# Fitting a minibinder to an acidic site with oily patches

How can one small protein satisfy both charged and greasy neighbours? This site on a DUF7668 domain-containing protein from Eubacteriales mixes acidic side chains, which attract positive charge, with exposed hydrophobic ones, which favor nonpolar cover. A 90-residue minibinder faces it with two helices.

Target sequence: MELKDTIKQEIINIYKLFVFKGYETLKRRYLSDDKQIEDFIRALHEYWEFWEEEGTVTMPSIDEFNSIEIIEIDTPKSALREFNVTFDFWINGKKSNLTLECYIEYYNQEDMRVYLYDLHAM

Starting binder: VIDKEIIKLFKKFKKFFVRFLKYLRRKKKLFIKAKKKFIKSGGKNKTKKENYILTKRRFLKSQNSLDKMIKKMIYKMFRALKKSIKKKKQ

Computed backbone of the complex, before any changes:
Amino acid sequence: MELKDTIKQEIINIYKLFVFKGYETLKRRYLSDDKQIEDFIRALHEYWEFWEEEGTVTMPSIDEFNSIEIIEIDTPKSALREFNVTFDFWINGKKSNLTLECYIEYYNQEDMRVYLYDLHAM
Amino acid sequence: VIDKEIIKLFKKFKKFFVRFLKYLRRKKKLFIKAKKKFIKSGGKNKTKKENYILTKRRFLKSQNSLDKMIKKMIYKMFRALKKSIKKKKQ
């Protein structure tokens, strides 16, 4: 499997956790600080309130994940390759301005670490 | 006298707006870096070209969102002011 496809699959997995509100799994797998999950939930609510788009994170068609934006970090700090990856949330079936941002450390084919970095309006 | 609800709404929007500007500055920085690296490569490196295009698109999208955010904020403040005026007439 190509690295881009592996990254896409990880983003799908993380996105599904937001859809199904799997916050304990998000906290355990993708966050370094237990308090961060509360910040992410708060960011979702602040986004809904500001844009008056109260609703739920919904799953788009799988093909929409082909549009993930992967930017490779030119000077990795510790990994062989490092990436900044973004994907826009879909709320009530519509693409929103709320963006999921992940940071990825690639060490080898069997060791890729994915971190939930931020949620922010674009 | 300004309604406390209007002040509360303004403080909330200021906090949201400051956070947005922070992210906009980060995207601008990434775009400028990617542009410089693409130019240094002689303009022919496919990966650096793609990064330049993506970072530019991210930054321009955020600039456009800034305009929409300001319009939304003004609209919400106007509605809050209109409600405040109605409440005083009663």

All structures and binding effects here are computed, not measured, and may be mistaken. Each variant is built on the running best, initially the starting binder, and its substitutions are dropped unless stated otherwise. Residues belong to the binder unless called the target's.

## 1. K27M/R58K

Problem: K27 in helix 1 rests on target M122. R58 in helix 2 forms a salt bridge with target E69 and hydrogen-bonds to target N84 and T86. What is the expected outcome of K27M/R58K?

Solution: Binding is likely comparable. M27 only grazes the target. K58 loses the bond to target N84 but keeps the other two links, which may suffice.

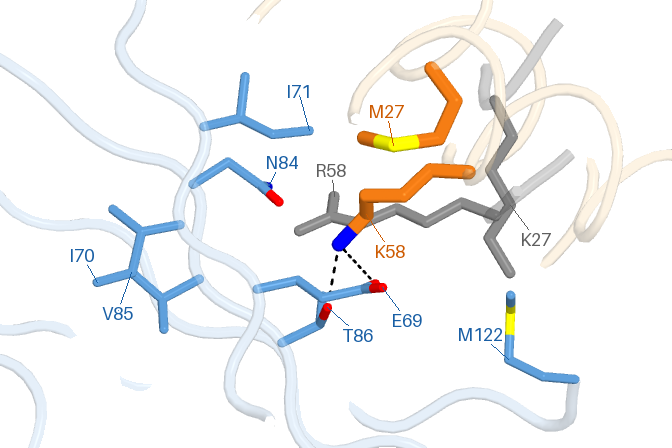
R58K and K27M near target E69, I71, N84, T86 and M122, with old side chains gray, new ones orange and target residues blue. The close-ups each come from a single predicted structure, whose polar contacts are dashed; the text follows the consensus of the predictions, so the two can differ.

## 2. R19F/L54M/K76L

Problem: R19 pairs with target E46, L54 lies against target E69 and I71, and K76 contacts target F50 and E52. Briefly, R19F/L54M/K76L and binding?

Solution: Little predicted effect. M54 keeps leucine's contacts, F19 finds no stable partner, and L76 just brushes the target. The salt bridges lost at 19 and 76 seem dispensable here.

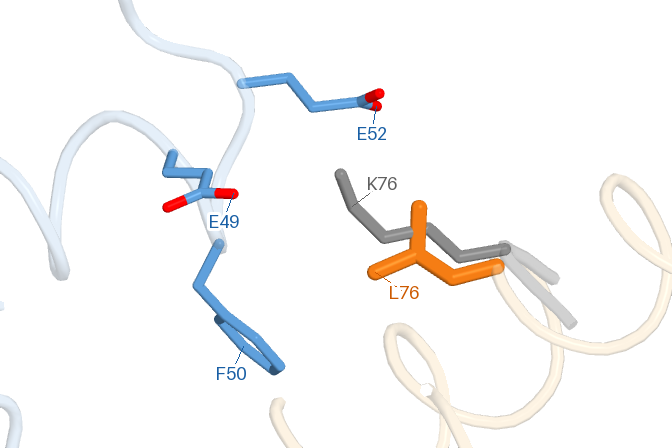
K76L beside target E49, F50 and E52.

## 3. K82R

Problem: K82 in helix 2 has no lasting target contact. Should the K82R variant bind worse than the running best?

Solution: No, it is predicted to bind about the same. Arginine keeps the charge and also stays clear of the target.

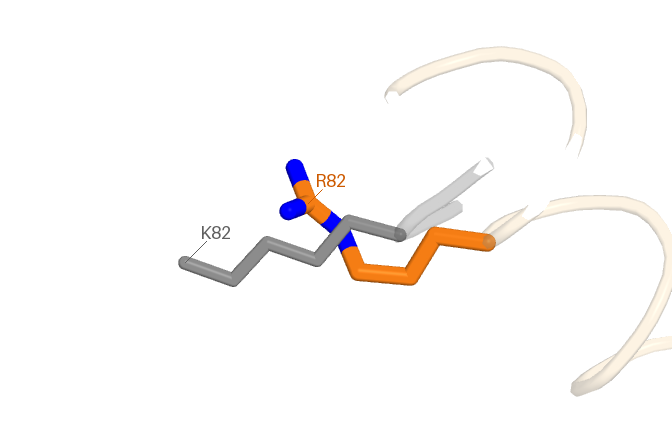
K82R, with no target residue close enough to draw.

## 4. F20M/L54W/K72P

Problem: F20 covers target A121 and M122, L54 meets target I71, and K72 lies on target F50 and W51. Does F20M/L54W/K72P affect binding?

Solution: It seems to: predicted binding weakens, and no reliable pose emerges. Proline may disrupt helix 2, or tryptophan may crowd position 54, but the causes cannot be separated.

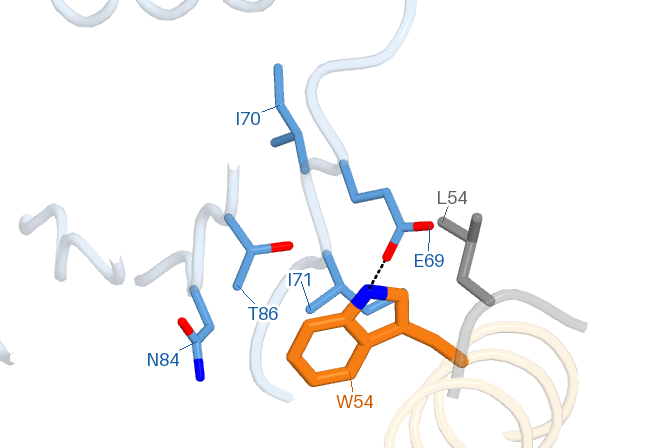
L54W near target E69, I71 and T86.

## 5. M69L/K72R

Problem: M69 and K72 both touch target F50 and W51, and K72 pairs with target E52. How is M69L/K72R expected to compare?

Solution: It is likely on a par with the running best. L69 loses target W51, while R72 keeps lysine's contacts and adds a hydrogen bond to the backbone of target F50. These conservative changes probably preserve enough of the fit.

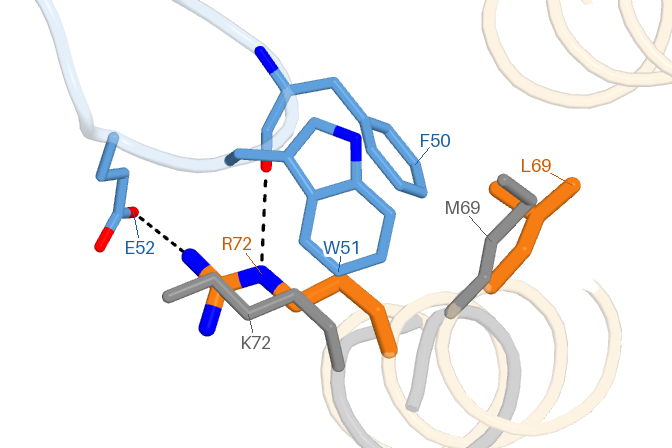
K72R and M69L beside target F50, W51 and E52.

## 6. R19E/R26E/K72H

Problem: R19, R26 and K72 form salt bridges with target E46, E101 and E52, respectively. What does R19E/R26E/K72H do to binding?

Solution: Little, by prediction. All three bridges vanish, and E19 sits near a like charge. H72 still covers the target's aromatic rings and bonds to the backbone of target F50. Perhaps that compensates, or these bridges contribute little.

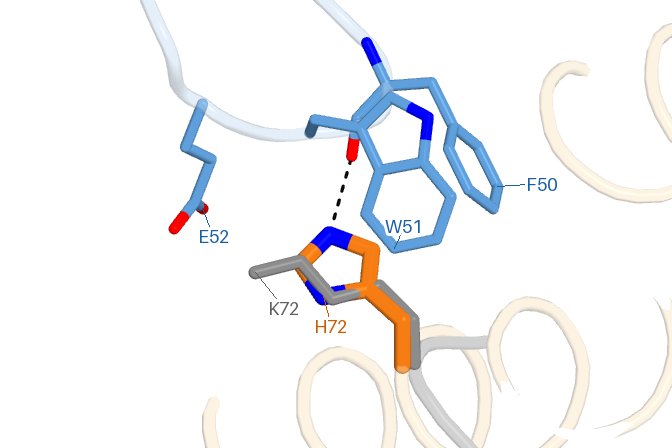
K72H beside target F50, W51 and E52.

## 7. E50S/K72H/K76M

Problem: E50 has no stable target contact, while K72 and K76 both lie on target F50 and pair with target E52. Should E50S/K72H/K76M bind worse?

Solution: No, it is predicted to bind far better and becomes the running best. S50 stays off the target. H72 again bonds to the backbone of target F50, while M76 and now F17 lean on that ring. More nonpolar cover may help, but K72H appeared earlier without a gain, and no single substitution can take the credit.

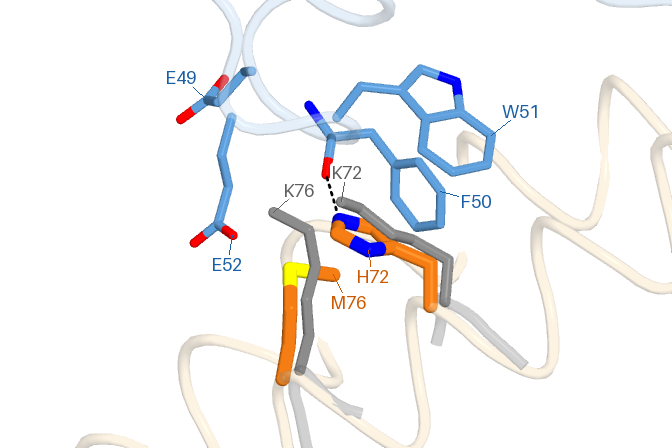
K72H and K76M around target E49, F50, W51 and E52.

## 8. F16W

Problem: F16 in helix 1 nestles against target E46 and F50. Does F16W affect binding?

Solution: It appears to: modelled binding weakens. W16 retains only target F50, and neighbouring F17 loses its contact with that ring. The larger indole probably fits this cluster poorly.

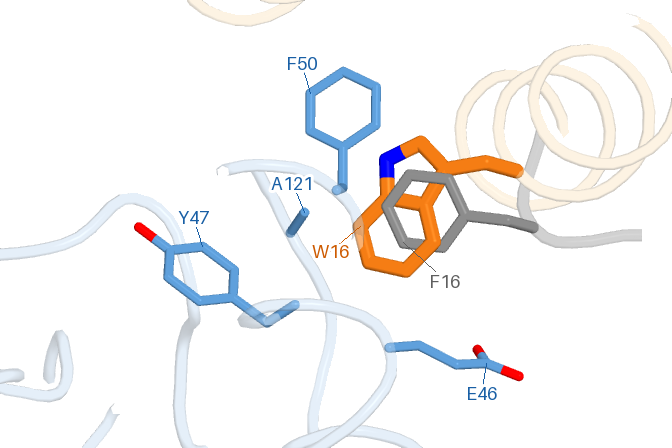
F16W among target E46, Y47, F50 and A121.

## 9. Y75K

Problem: Y75 in helix 2 only skims target E52. What outcome is expected from Y75K?

Solution: Binding is likely impaired. K75 makes no lasting contact despite the nearby acid, and M76 slips off target F50. Tyrosine may help position its neighbour.

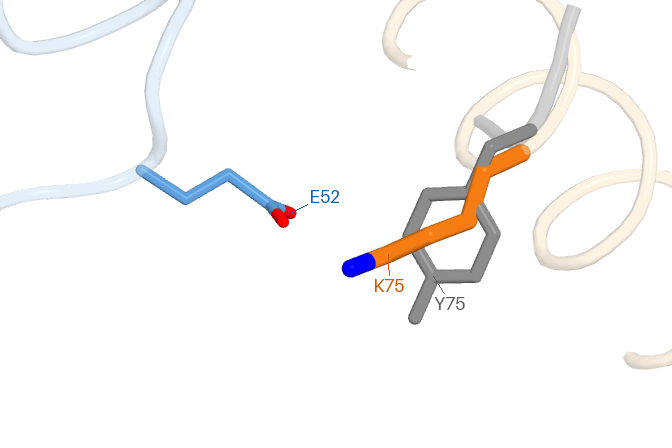
Y75K near target E52.

## 10. K12V/F20Y/R79I

Problem: K12 and R79 pair with target E49 and E52, and F20 covers target A121 and M122. In short, K12V/F20Y/R79I and binding?

Solution: The combination is predicted to impair it greatly. Both salt bridges disappear, Y20 loses target M122, and M73 leaves target F50. Lost charge pairing, a hydroxyl in an oily spot, or both could be responsible.

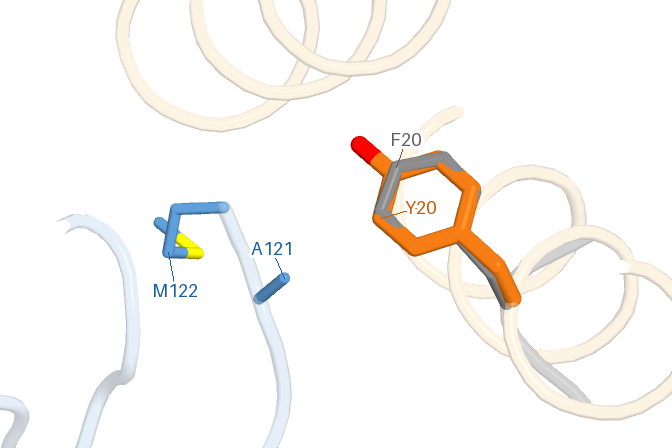
F20Y beside target A121 and M122.

## 11. F20L/K68E

Problem: F20 sits on target A121 and M122, while K68 grazes target W51 and N97. Should F20L/K68E bind worse?

Solution: No, it is predicted to bind better and becomes the running best. E68 hardly meets the target. L20 keeps target M122, L24 joins it, and K27 bonds to that residue's backbone. The smaller leucine may let helix 1 settle closer, though its effect is not isolated.

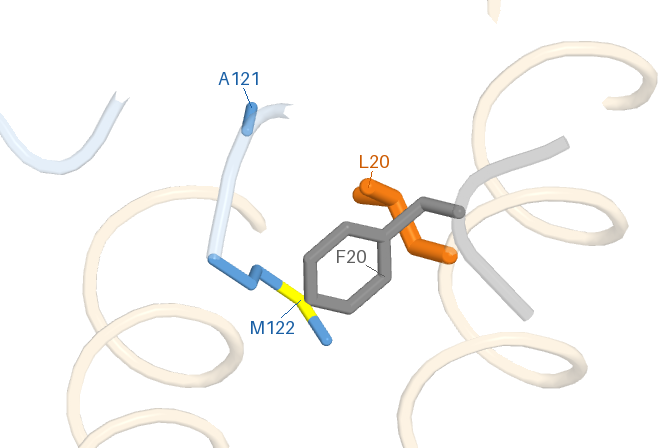
F20L beside target A121 and M122.

## 12. L54Y/K61Q

Problem: L54 rests on target E69 and I71, and K61 pairs with target D88. Does L54Y/K61Q affect binding?

Solution: It seems to: predicted binding falls sharply, with no dependable pose. Position 54 accepted methionine, yet both variants with an aromatic ring there fare poorly, suggesting limited room. Losing the charge at 61 could also matter.

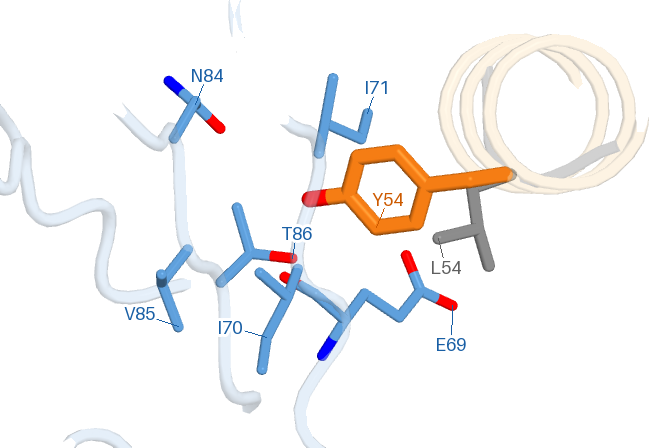
L54Y, laid onto the earlier design's pose, near target E69, I71 and T86.

## 13. R58Q/L66I/M69D

Problem: R58 binds target E69, N84 and T86, L66 touches target M122, and M69 covers target F50, W51 and A121. What is expected of R58Q/L66I/M69D?

Solution: Binding is likely much impaired, and the pose shifts. Q58 hydrogen-bonds to target E69 and T86 but cannot form a salt bridge, I66 loses contact, and D69 retains only target F50. Removing a positive charge and placing an acid against an aromatic ring are both plausible costs.

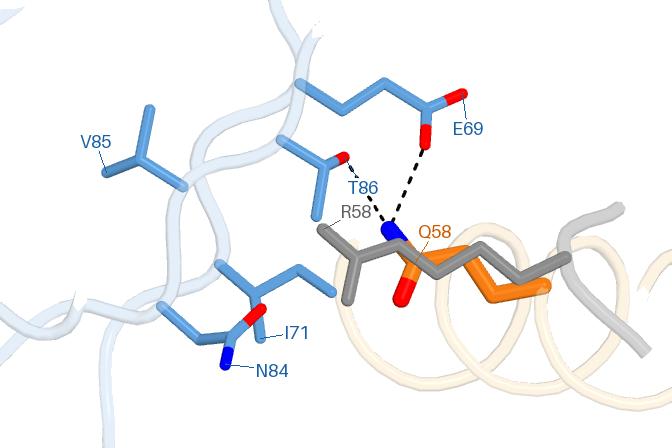
R58Q near target E69, I71, N84 and T86.

## 14. S65T

Problem: S65 in helix 2 touches target N97 and M122. Briefly, S65T and binding?

Solution: Essentially no predicted effect. T65 keeps both partners, so there seems to be room for its extra methyl group.

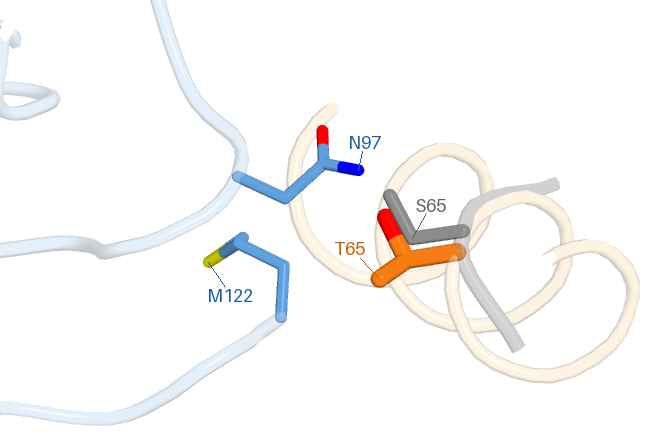
S65T beside target N97 and M122.

## 15. L9K/M76L

Problem: L9 has no stable target contact, and M76 lies against target F50 and E52. Should L9K/M76L bind worse?

Solution: No, predicted binding is about the same. L76 keeps methionine's contacts, suggesting that either nonpolar chain serves. K9 gains a salt bridge with target E52, without evident benefit.

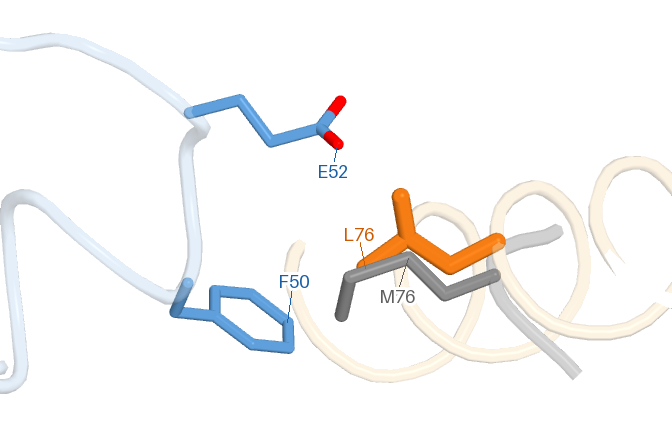
M76L beside target F50 and E52.

## 16. R57Y/R58M

Problem: R57 and R58 both pair with target E69, and R58 also hydrogen-bonds to target N84 and T86. Does R57Y/R58M affect binding?

Solution: It appears to: computed binding weakens greatly, and no trustworthy pose is found. Neither replacement can balance the glutamate's charge. Lysine at 58 was tolerated, so positive charge here probably matters, although position 58 is never changed alone.

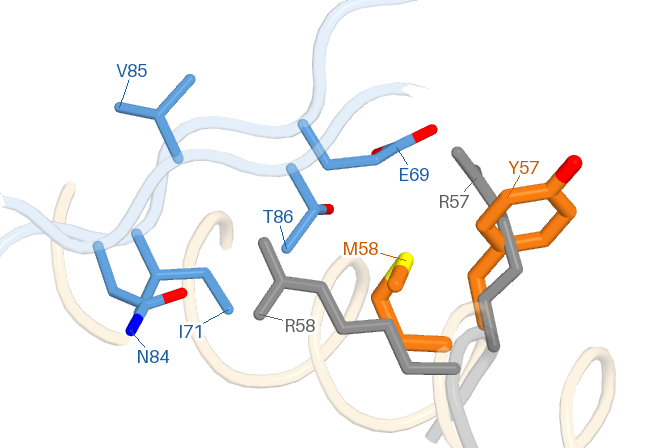
R58M and R57Y near target E69, I71, N84 and T86.

## 17. L81E

Problem: L81 in helix 2 has no lasting target contact. What outcome is expected from L81E?

Solution: Binding is likely improved, and this variant becomes the running best. E81 also stays off the target, while F13, F16 and F17 gain contacts with target E49, A121 and F50, respectively. The contacts do not explain how this substitution acts.

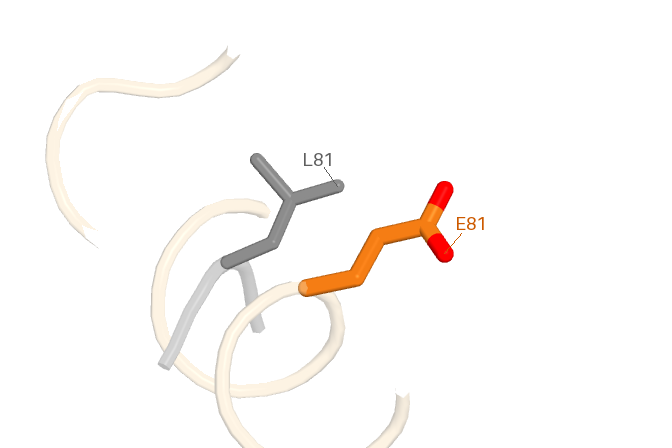
L81E, with no target residue close enough to draw.

## What this target wants

The best design overall carries F20L/E50S/K68E/K72H/K76M/L81E and is predicted to bind far better than the start, with a confidently modelled interface.

Final binder: VIDKEIIKLFKKFKKFFVRLLKYLRRKKKLFIKAKKKFIKSGGKNKTKKSNYILTKRRFLKSQNSLDEMIKHMIYMMFRAEKKSIKKKKQ

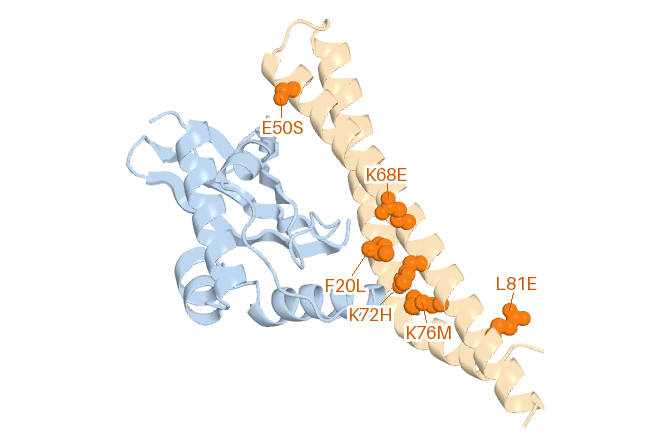
The final complex, with the target pale blue, the binder pale orange and side chains that differ from the start as orange spheres.

The predictions favor close, largely nonpolar cover for target F50 and W51, supplied by F13, F16, F17, M69, H72, M73 and M76. Phenylalanine suits 16, methionine or leucine suits 69 and 76, and tyrosine is worth keeping at 75. Around target M122, they favor leucine at 20 and 24, with a small polar residue at 65.

They also favor positive charge at 57 and 58, facing target E69, beside a flexible aliphatic chain at 54. K12, K61 and R79 are prudent to keep, while the salt bridges from 19 and 26 seem less important.

The clearest substitutions to avoid are F16W and Y75K. Aromatic rings at 54, tyrosine at 20, a neutral residue at 58, aspartate at 69 and proline at 72 are also suspect, though each appears only alongside other changes.